Side-chain edits to a minibinder against the head-tail adaptor protein

Target, head-tail adaptor protein: MDNVILLNKHKRNIKVISKNGKWEKGKYIESTVEKTIKGVYMPVSTDSLKYYPQGSITLEDRELFTKELLKNEDIVLINNEEFKIVESTDFEYLADIKIYLLRRSTKDD

Starting minibinder: NNGYTREERIQMLKDEIVFLRQYLINLQALLDRVEAKYGPSGSSKDEPKLHLFRHYYNVQSGFAPSDIVDAKAELAELEA

Predicted starting complex, target first:
């Protein structure tokens, strides 16, 4: 009970696409990994606008609540739309929750 | 409810209501600790981080009471 941070009934299955890369023998090798995580996503609240530089977020952005460790630039699929993780926040030892700012990905990379 | 008797489902709903009430208590205690660290008098004041946590808190504190209402409604049907 003490470690329940997100209620099971309200968590959703969310596909995440992550690009991994490493240098091998002077070449950069890139691969993609898909995984499904549990989380809750919400529109950015209007109150959040005052905590970001003017014009740096919109009400089309999303916030993702999850226990999973994800990287900036990971792609999160929500309702068949691609979102990119652009910021992350954690609460260290106080709470096992991470909050990610998601921005709709353009079709151009 | 596949695989559960009526009596089993009744007990599961009662247990869920107890769990959700305790969850709300624990969630408030968690918010109090986060406010103590990141709030205006906190050791590591950080209003944007506190605001993000409050949004998470508000979302969960909306879900749990709604789930309690749903559980009580099903319980009433089963016990009738």
């Amino acid at each position: 009970m003490d470690n329940v941070i997100l209620l099971n009934k309200h968590k959703r299955n969310i596909k995440v696409i992550s690009k991994n890369g490493k240098w091998e023998k002077g070449k950069y090798i890139e691969s993609t990994v898909e995984k499904t995580i549990k989380g809750v996503y919400m529109p950015v609240s209007t109150d959040s606008l005052k905590y970001y530089p003017q014009g740096s977020i919109t009400l089309e952005d999303r916030e993702l609540f999850t226990k999973e460790l994800l990287k900036n630039e990971d792609i999160v699929l929500i309702n068949n739309e691609e979102f990119k993780i652009v910021e992350s926040t954690d609460f260290e030892y106080l709470a096992d929750i991470k909050i990610y700012l998601l921005r709709r990905s353009t079709k151009d990379d | 409810n596949n695989g559960y008797t009526r009596e089993e489902r009744i007990q599961m709903l009662k247990d869920e209501i107890v769990f959700l009430r305790q969850y709300l208590i624990n969630l408030q205690a968690l918010l109090d600790r986060v406010e103590a660290k990141y709030g205006p008098s906190g050791s590591s004041k950080d209003e944007p981080k506190l605001h993000l946590f409050r949004h998470y808190y508000n979302v969960q504190s909306g879900f749990a009471p709604s789930d309690i209402v749903d559980a009580k409604a099903e319980l009433a049907e089963l016990e009738a």

All structures and binding effects described here are computed predictions, and none has been measured.

1. With F63V, the binder is predicted to hold the target far more loosely than the starting design, which is the first incumbent. Binder Phe63, on helix 2, lies against target His10 and Val40, whereas valine reaches only His10. The smaller side chain probably cannot span this patch, although contacts with target Val4 and Leu7 are also lost elsewhere.

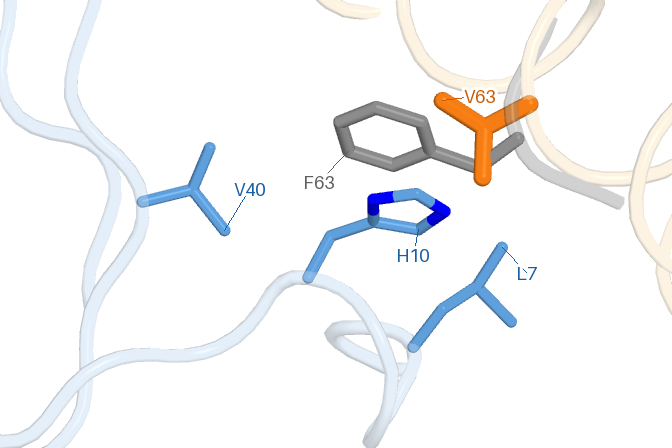
F63V beside target Leu7, His10 and Val40, with the old side chain gray, the new one orange and target residues blue. Throughout, dashed lines are the polar contacts of just the one model drawn; the text follows the consensus of the predictions, so the two can differ.

2. The variant combining F53Y, H55Q and F63I is predicted to be strongly detrimental. In the incumbent, binder Phe53 touches target Phe91, binder His55 hydrogen-bonds to target Glu63, and binder Phe63 covers target His10 and Val40. The variant cannot be placed reliably on the target, so its contacts are unknown and no single edit can be blamed.

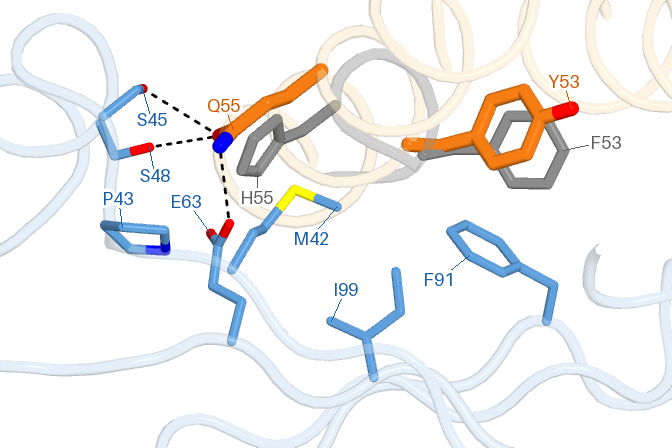
H55Q and F53Y, with target residues including Glu63 and Phe91.

3. For the D67E variant, the computed strength of binding shrinks sharply. Like Asp67, binder Glu67 hydrogen-bonds to target His10, but it rests against target Lys9 instead of His10. The charge is unchanged, which suggests that the extra length is poorly accommodated, though the contacts do not explain so large a loss.

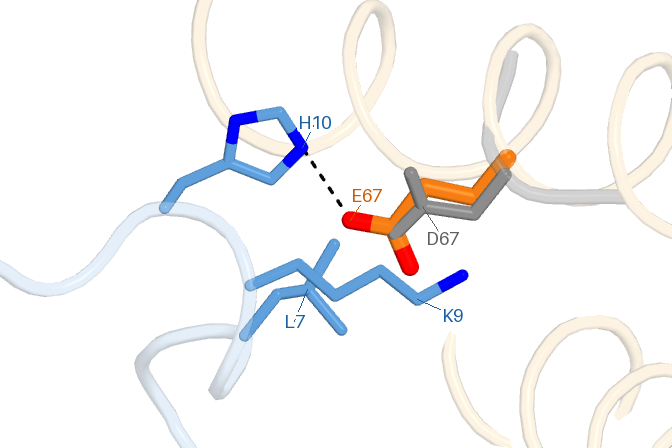
D67E near target Leu7, Lys9 and His10.

4. In this binder, H55R boosts predicted binding. Binder His55 hydrogen-bonds to target Glu63 and touches Phe65. Arginine instead forms a salt bridge with Glu63, lies along target Ser45 and hydrogen-bonds to the backbone of target Pro43. Its reach and positive charge appear to suit this acidic site, even though binder Lys37 loses its salt bridge to target Glu92. This variant becomes the incumbent.

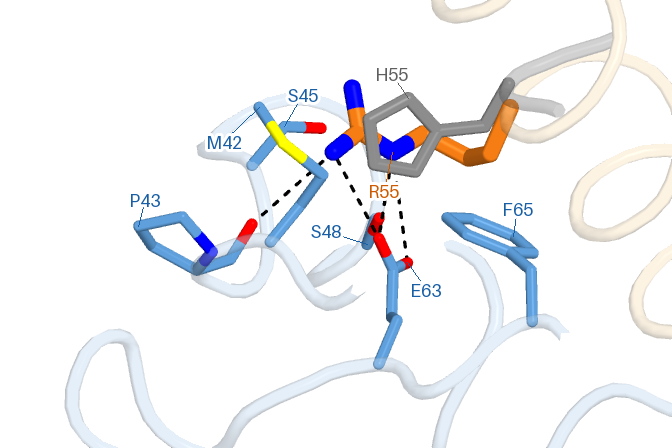
H55R among target residues including Pro43, Ser45, Glu63 and Phe65.

5. With E47Y, Y56W and D67H, the binder is expected to bind much more loosely. The edits replace binder Glu47 near target Tyr51, binder Asp67 at target His10, and binder Tyr56, which hydrogen-bonds to the backbone of target Ile5 while nestling among Ile5, Leu6, Phe65 and Ile97. No dependable arrangement of the complex emerges, leaving the cause unresolved.

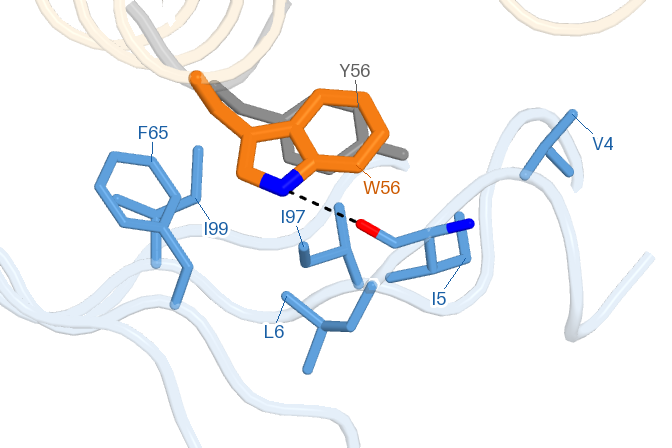
Y56W, with target residues including Ile5, Leu6, Phe65 and Ile97.

6. The computed verdict on D67N is detrimental. Binder Asn67 keeps both the hydrogen bond and the packing that aspartate makes with target His10, so the contacts offer no explanation. Because asparagine is similar in size but neutral, the negative charge may matter, perhaps owing to nearby target Lys9.

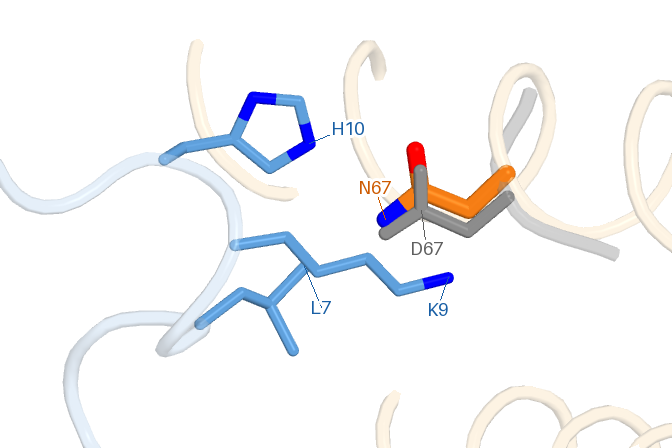
D67N beside target Leu7, Lys9 and His10.

7. For the variant with V59T, Q60M and D70E, the predicted strength of binding grows. Binder Thr59 keeps valine's contact with target Met42 and adds Phe65. Binder Met60 gives up glutamine's hydrogen bond to the target Leu7 backbone but extends its packing from Leu6 to Leu7 and Val40. Binder Glu70 forms a salt bridge with target Lys9, whereas Asp70 had no steady partner; Lys9 also gains binder Asp67 and loses binder Glu16. Both nonpolar coverage and charge pairing may contribute, but their effects cannot be separated. All three edits join H55R in the incumbent.

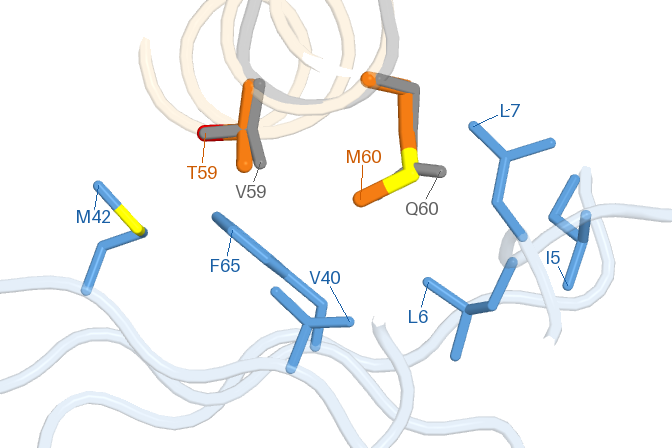
Q60M and V59T, with target residues including Leu6, Leu7, Val40, Met42 and Phe65.

8. In the new incumbent, Y56W alone greatly reduces modelled binding. Binder Trp56 touches target Val4 and Phe65 but loses tyrosine's hydrogen bond to the target Ile5 backbone and its packing with Ile5, Leu6 and Ile97. The bulkier ring, which lacks a hydroxyl, seems unable to reproduce that combination of nonpolar fit and polar anchoring.

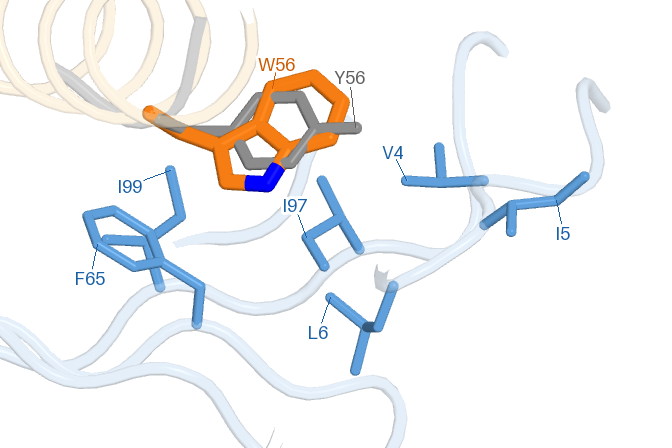
Y56W near target residues including Val4, Ile5, Leu6 and Phe65.

9. With L52S, D67S and E70D, the predicted grip on the target is far looser. Binder Leu52 contacts target Thr89 and Ile99, while serine retains only Ile99. Binder Ser67 still hydrogen-bonds to target His10 but loses its packing there and the salt bridge to target Lys9, which binder Asp70 continues to engage. Either serine could plausibly account for the loss, but neither is tested alone.

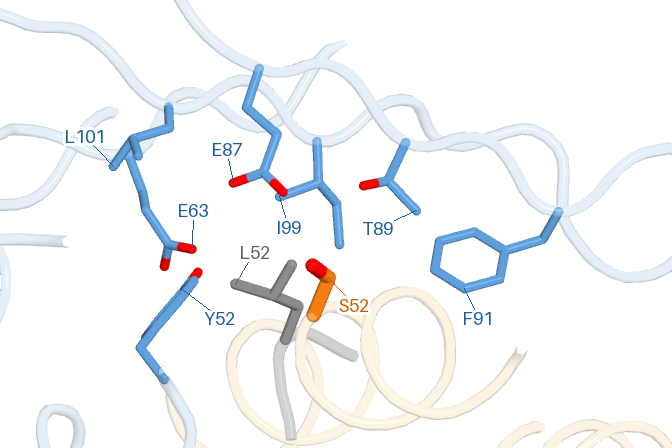
L52S, with target residues including Thr89, Phe91 and Ile99.

10. Taken together, V34I, R55M and Y56K are computed to be highly detrimental. Binder Ile34 keeps target Leu94 but loses Phe91. Binder Met55 touches target Tyr51 in place of arginine's partners Pro43, Ser45 and Glu63. Binder Lys56 takes over the salt bridge to Glu63 and leaves target Ile5, Leu6 and Ile97, and the binder shifts on the target. Pairing Glu63 from another position apparently does not make up for the lost contacts.

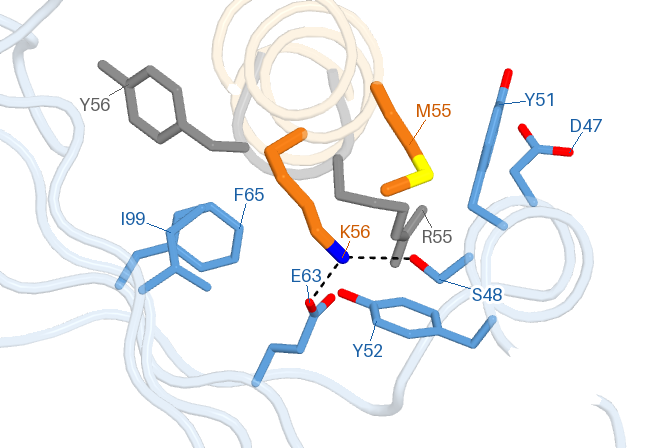
Y56K and R55M, with target residues including Ser48, Tyr51, Glu63 and Phe65.

11. For the variant with Y23M, R55L and Y56M, expected binding strength falls steeply. Binder Tyr23 and Tyr56 both hydrogen-bond to the backbone of target Ile5, whereas the methionines make only nonpolar contacts. Binder Leu55 merely grazes target Ser45 and Glu63 and cannot form arginine's salt bridge. Together, the changes suggest that hydrophobic contact is a poor substitute for these directional polar bonds.

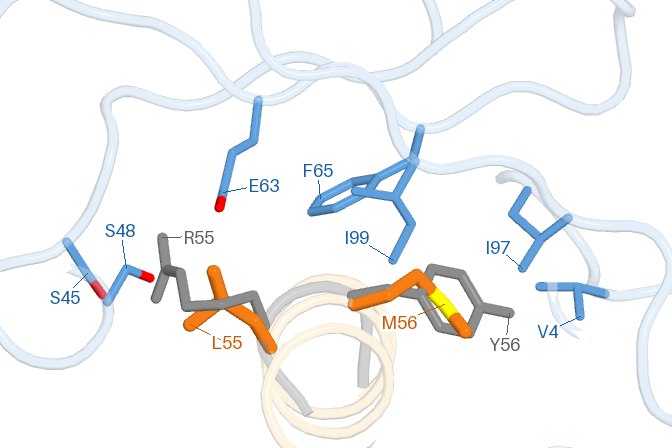
Y56M and R55L, with target residues including Val4, Glu63, Phe65 and Ile97.

12. In this binder, Y23S, E47V and L52Y markedly reduce predicted binding. Binder Ser23 touches target Ile5 but loses the backbone hydrogen bond and the ring's contacts with target Val4 and Leu7. Binder Val47 settles against target Tyr51, while binder Tyr52 exchanges target Thr89 for hydrogen bonds to target Tyr52 and Glu87. The loss of binder Tyr23 may outweigh these additions, although added bulk at position 52 could also be costly.

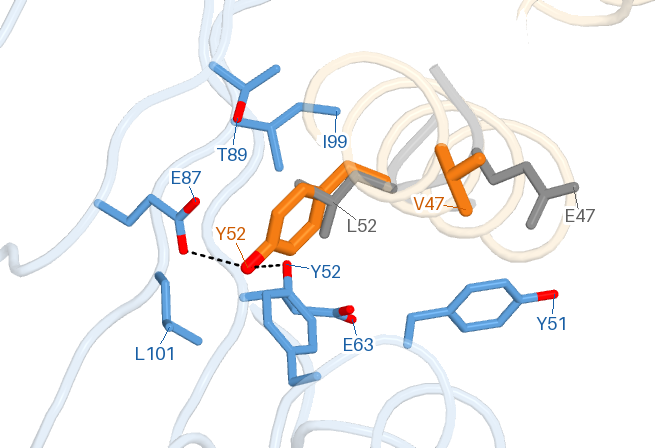
L52Y and E47V, with target residues including Tyr51, Tyr52, Glu87 and Thr89.

13. With R33Q, E47F and A64L, the binder is modelled as binding more loosely. Binder residue 33 only brushes target Leu94 before and after, and binder residue 47 trades a marginal contact with target Tyr51 for one with Glu87. Binder Leu64 meets target Leu7 more fully than alanine does. Other contacts rearrange, with gains at target Tyr52, Asp90 and Phe91 and losses at Ser45, Asp47 and Thr89, so no clear cause stands out.

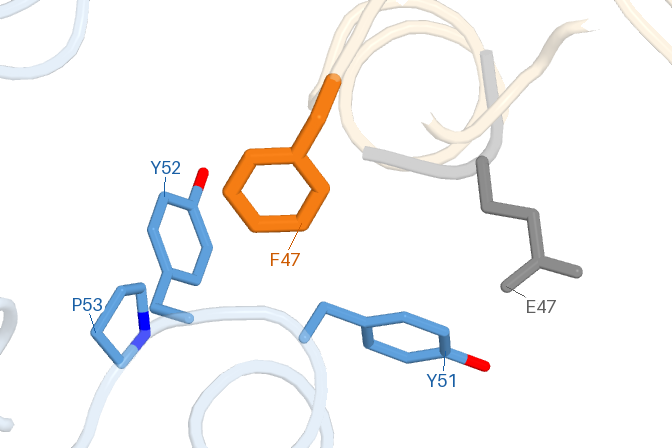
E47F near target Tyr51, Tyr52 and Pro53, with the old binder laid onto the new pose.

14. The P48I variant is predicted to be essentially inconsequential. Binder Pro48 scarcely reaches target Tyr51, whereas isoleucine sits against target Tyr51, Tyr52 and Glu87. The extra contact brings no evident benefit, suggesting that covering this partly polar patch is worth little. The edit is not carried forward.

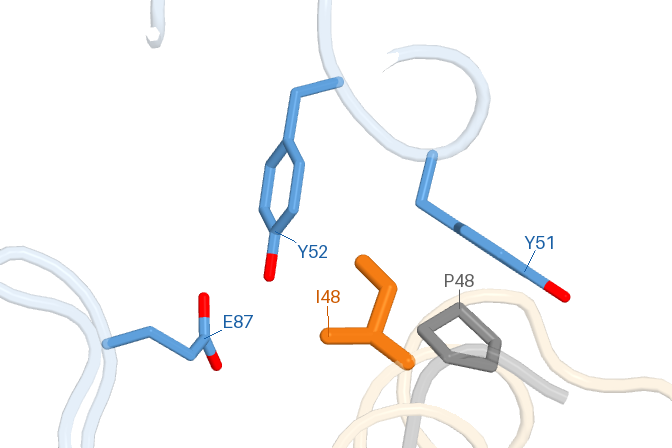
P48I beside target Tyr51, Tyr52 and Glu87.

15. For the variant with E47P, P48I and G62T, computed binding strength persists at about the same level. Binder Ile48 again meets target Tyr51 and Tyr52. Binder Pro47, like glutamate, only skims target Tyr51, and binder Thr62, like glycine, has no steady partner. These positions appear tolerant, although lost contacts with target Val40 and Leu94 could mask a gain. The incumbent is retained.

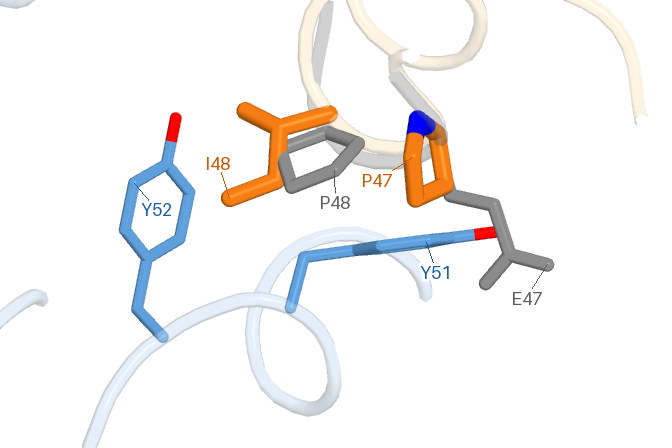
P48I and E47P near target Tyr51 and Tyr52.

16. In this binder, Y23N, H51T and D67R severely reduce expected binding. In the incumbent, binder Tyr23 bonds to the target Ile5 backbone, binder His51 hydrogen-bonds to target Ser48 while touching Asp47 and Tyr51, and binder Asp67 pairs with target Lys9. Arginine might repel that lysine, but the variant yields no trustworthy bound structure against which to check this.

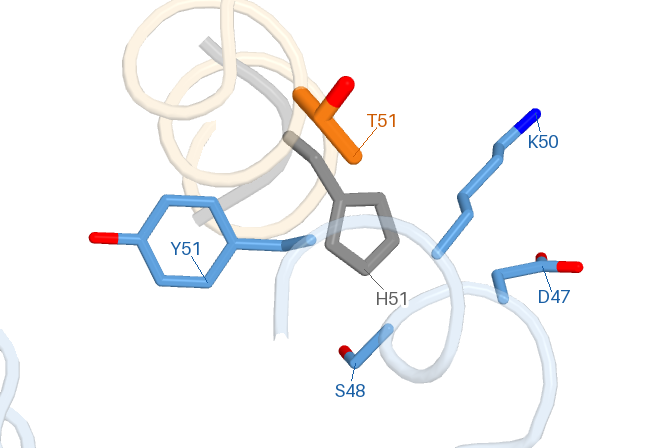
H51T beside target Asp47, Ser48, Lys50 and Tyr51.

The best design overall is variant 7, which carries H55R, V59T, Q60M and D70E. It is predicted to bind better than the starting design, and its interface is modelled with confidence.

Final minibinder: NNGYTREERIQMLKDEIVFLRQYLINLQALLDRVEAKYGPSGSSKDEPKLHLFRRYYNTMSGFAPSDIVEAKAELAELEA

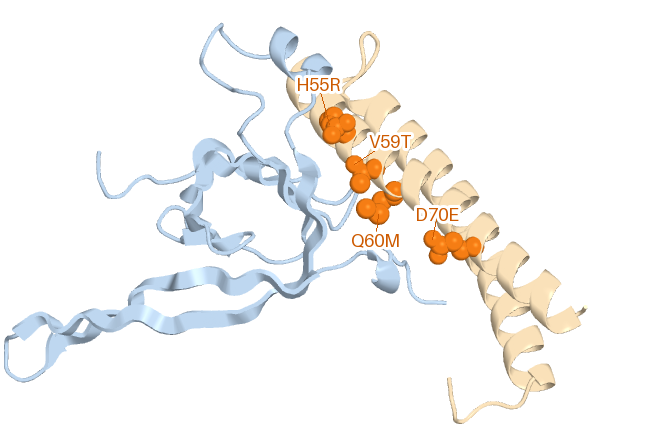
The final complex, with the target pale blue, the binder pale orange and side chains that differ from the start as orange spheres.

The predictions favor an interface carried mainly by binder helix 2, with polar anchors set among nonpolar contacts. Single edits give the firmest evidence. Binder position 55 favors arginine, which reaches target Glu63 and the Pro43 backbone. Position 56 favors tyrosine, whose ring fits a hydrophobic site while it hydrogen-bonds to the target Ile5 backbone. Position 63 favors phenylalanine across target His10 and Val40, and position 67 favors short, acidic aspartate beside target Lys9 and His10.

Combined edits give less specific support to binder Thr59 at target Met42 and Phe65, binder Met60 at target Leu6, Leu7 and Val40, and binder Glu70 at target Lys9. They also argue for retaining binder Tyr23 on helix 1 as another backbone anchor, along with hydrogen-bonding His51 and nonpolar Leu52.

The predictions disfavor tryptophan at binder position 56, a smaller side chain at 63, and lengthening or neutralizing Asp67. They likewise disfavor combinations that strip the polar bonds from binder Tyr23, Arg55 and Tyr56. Added contact from binder position 48 to target Tyr51 and Tyr52 is tolerated but brings no predicted gain in binding.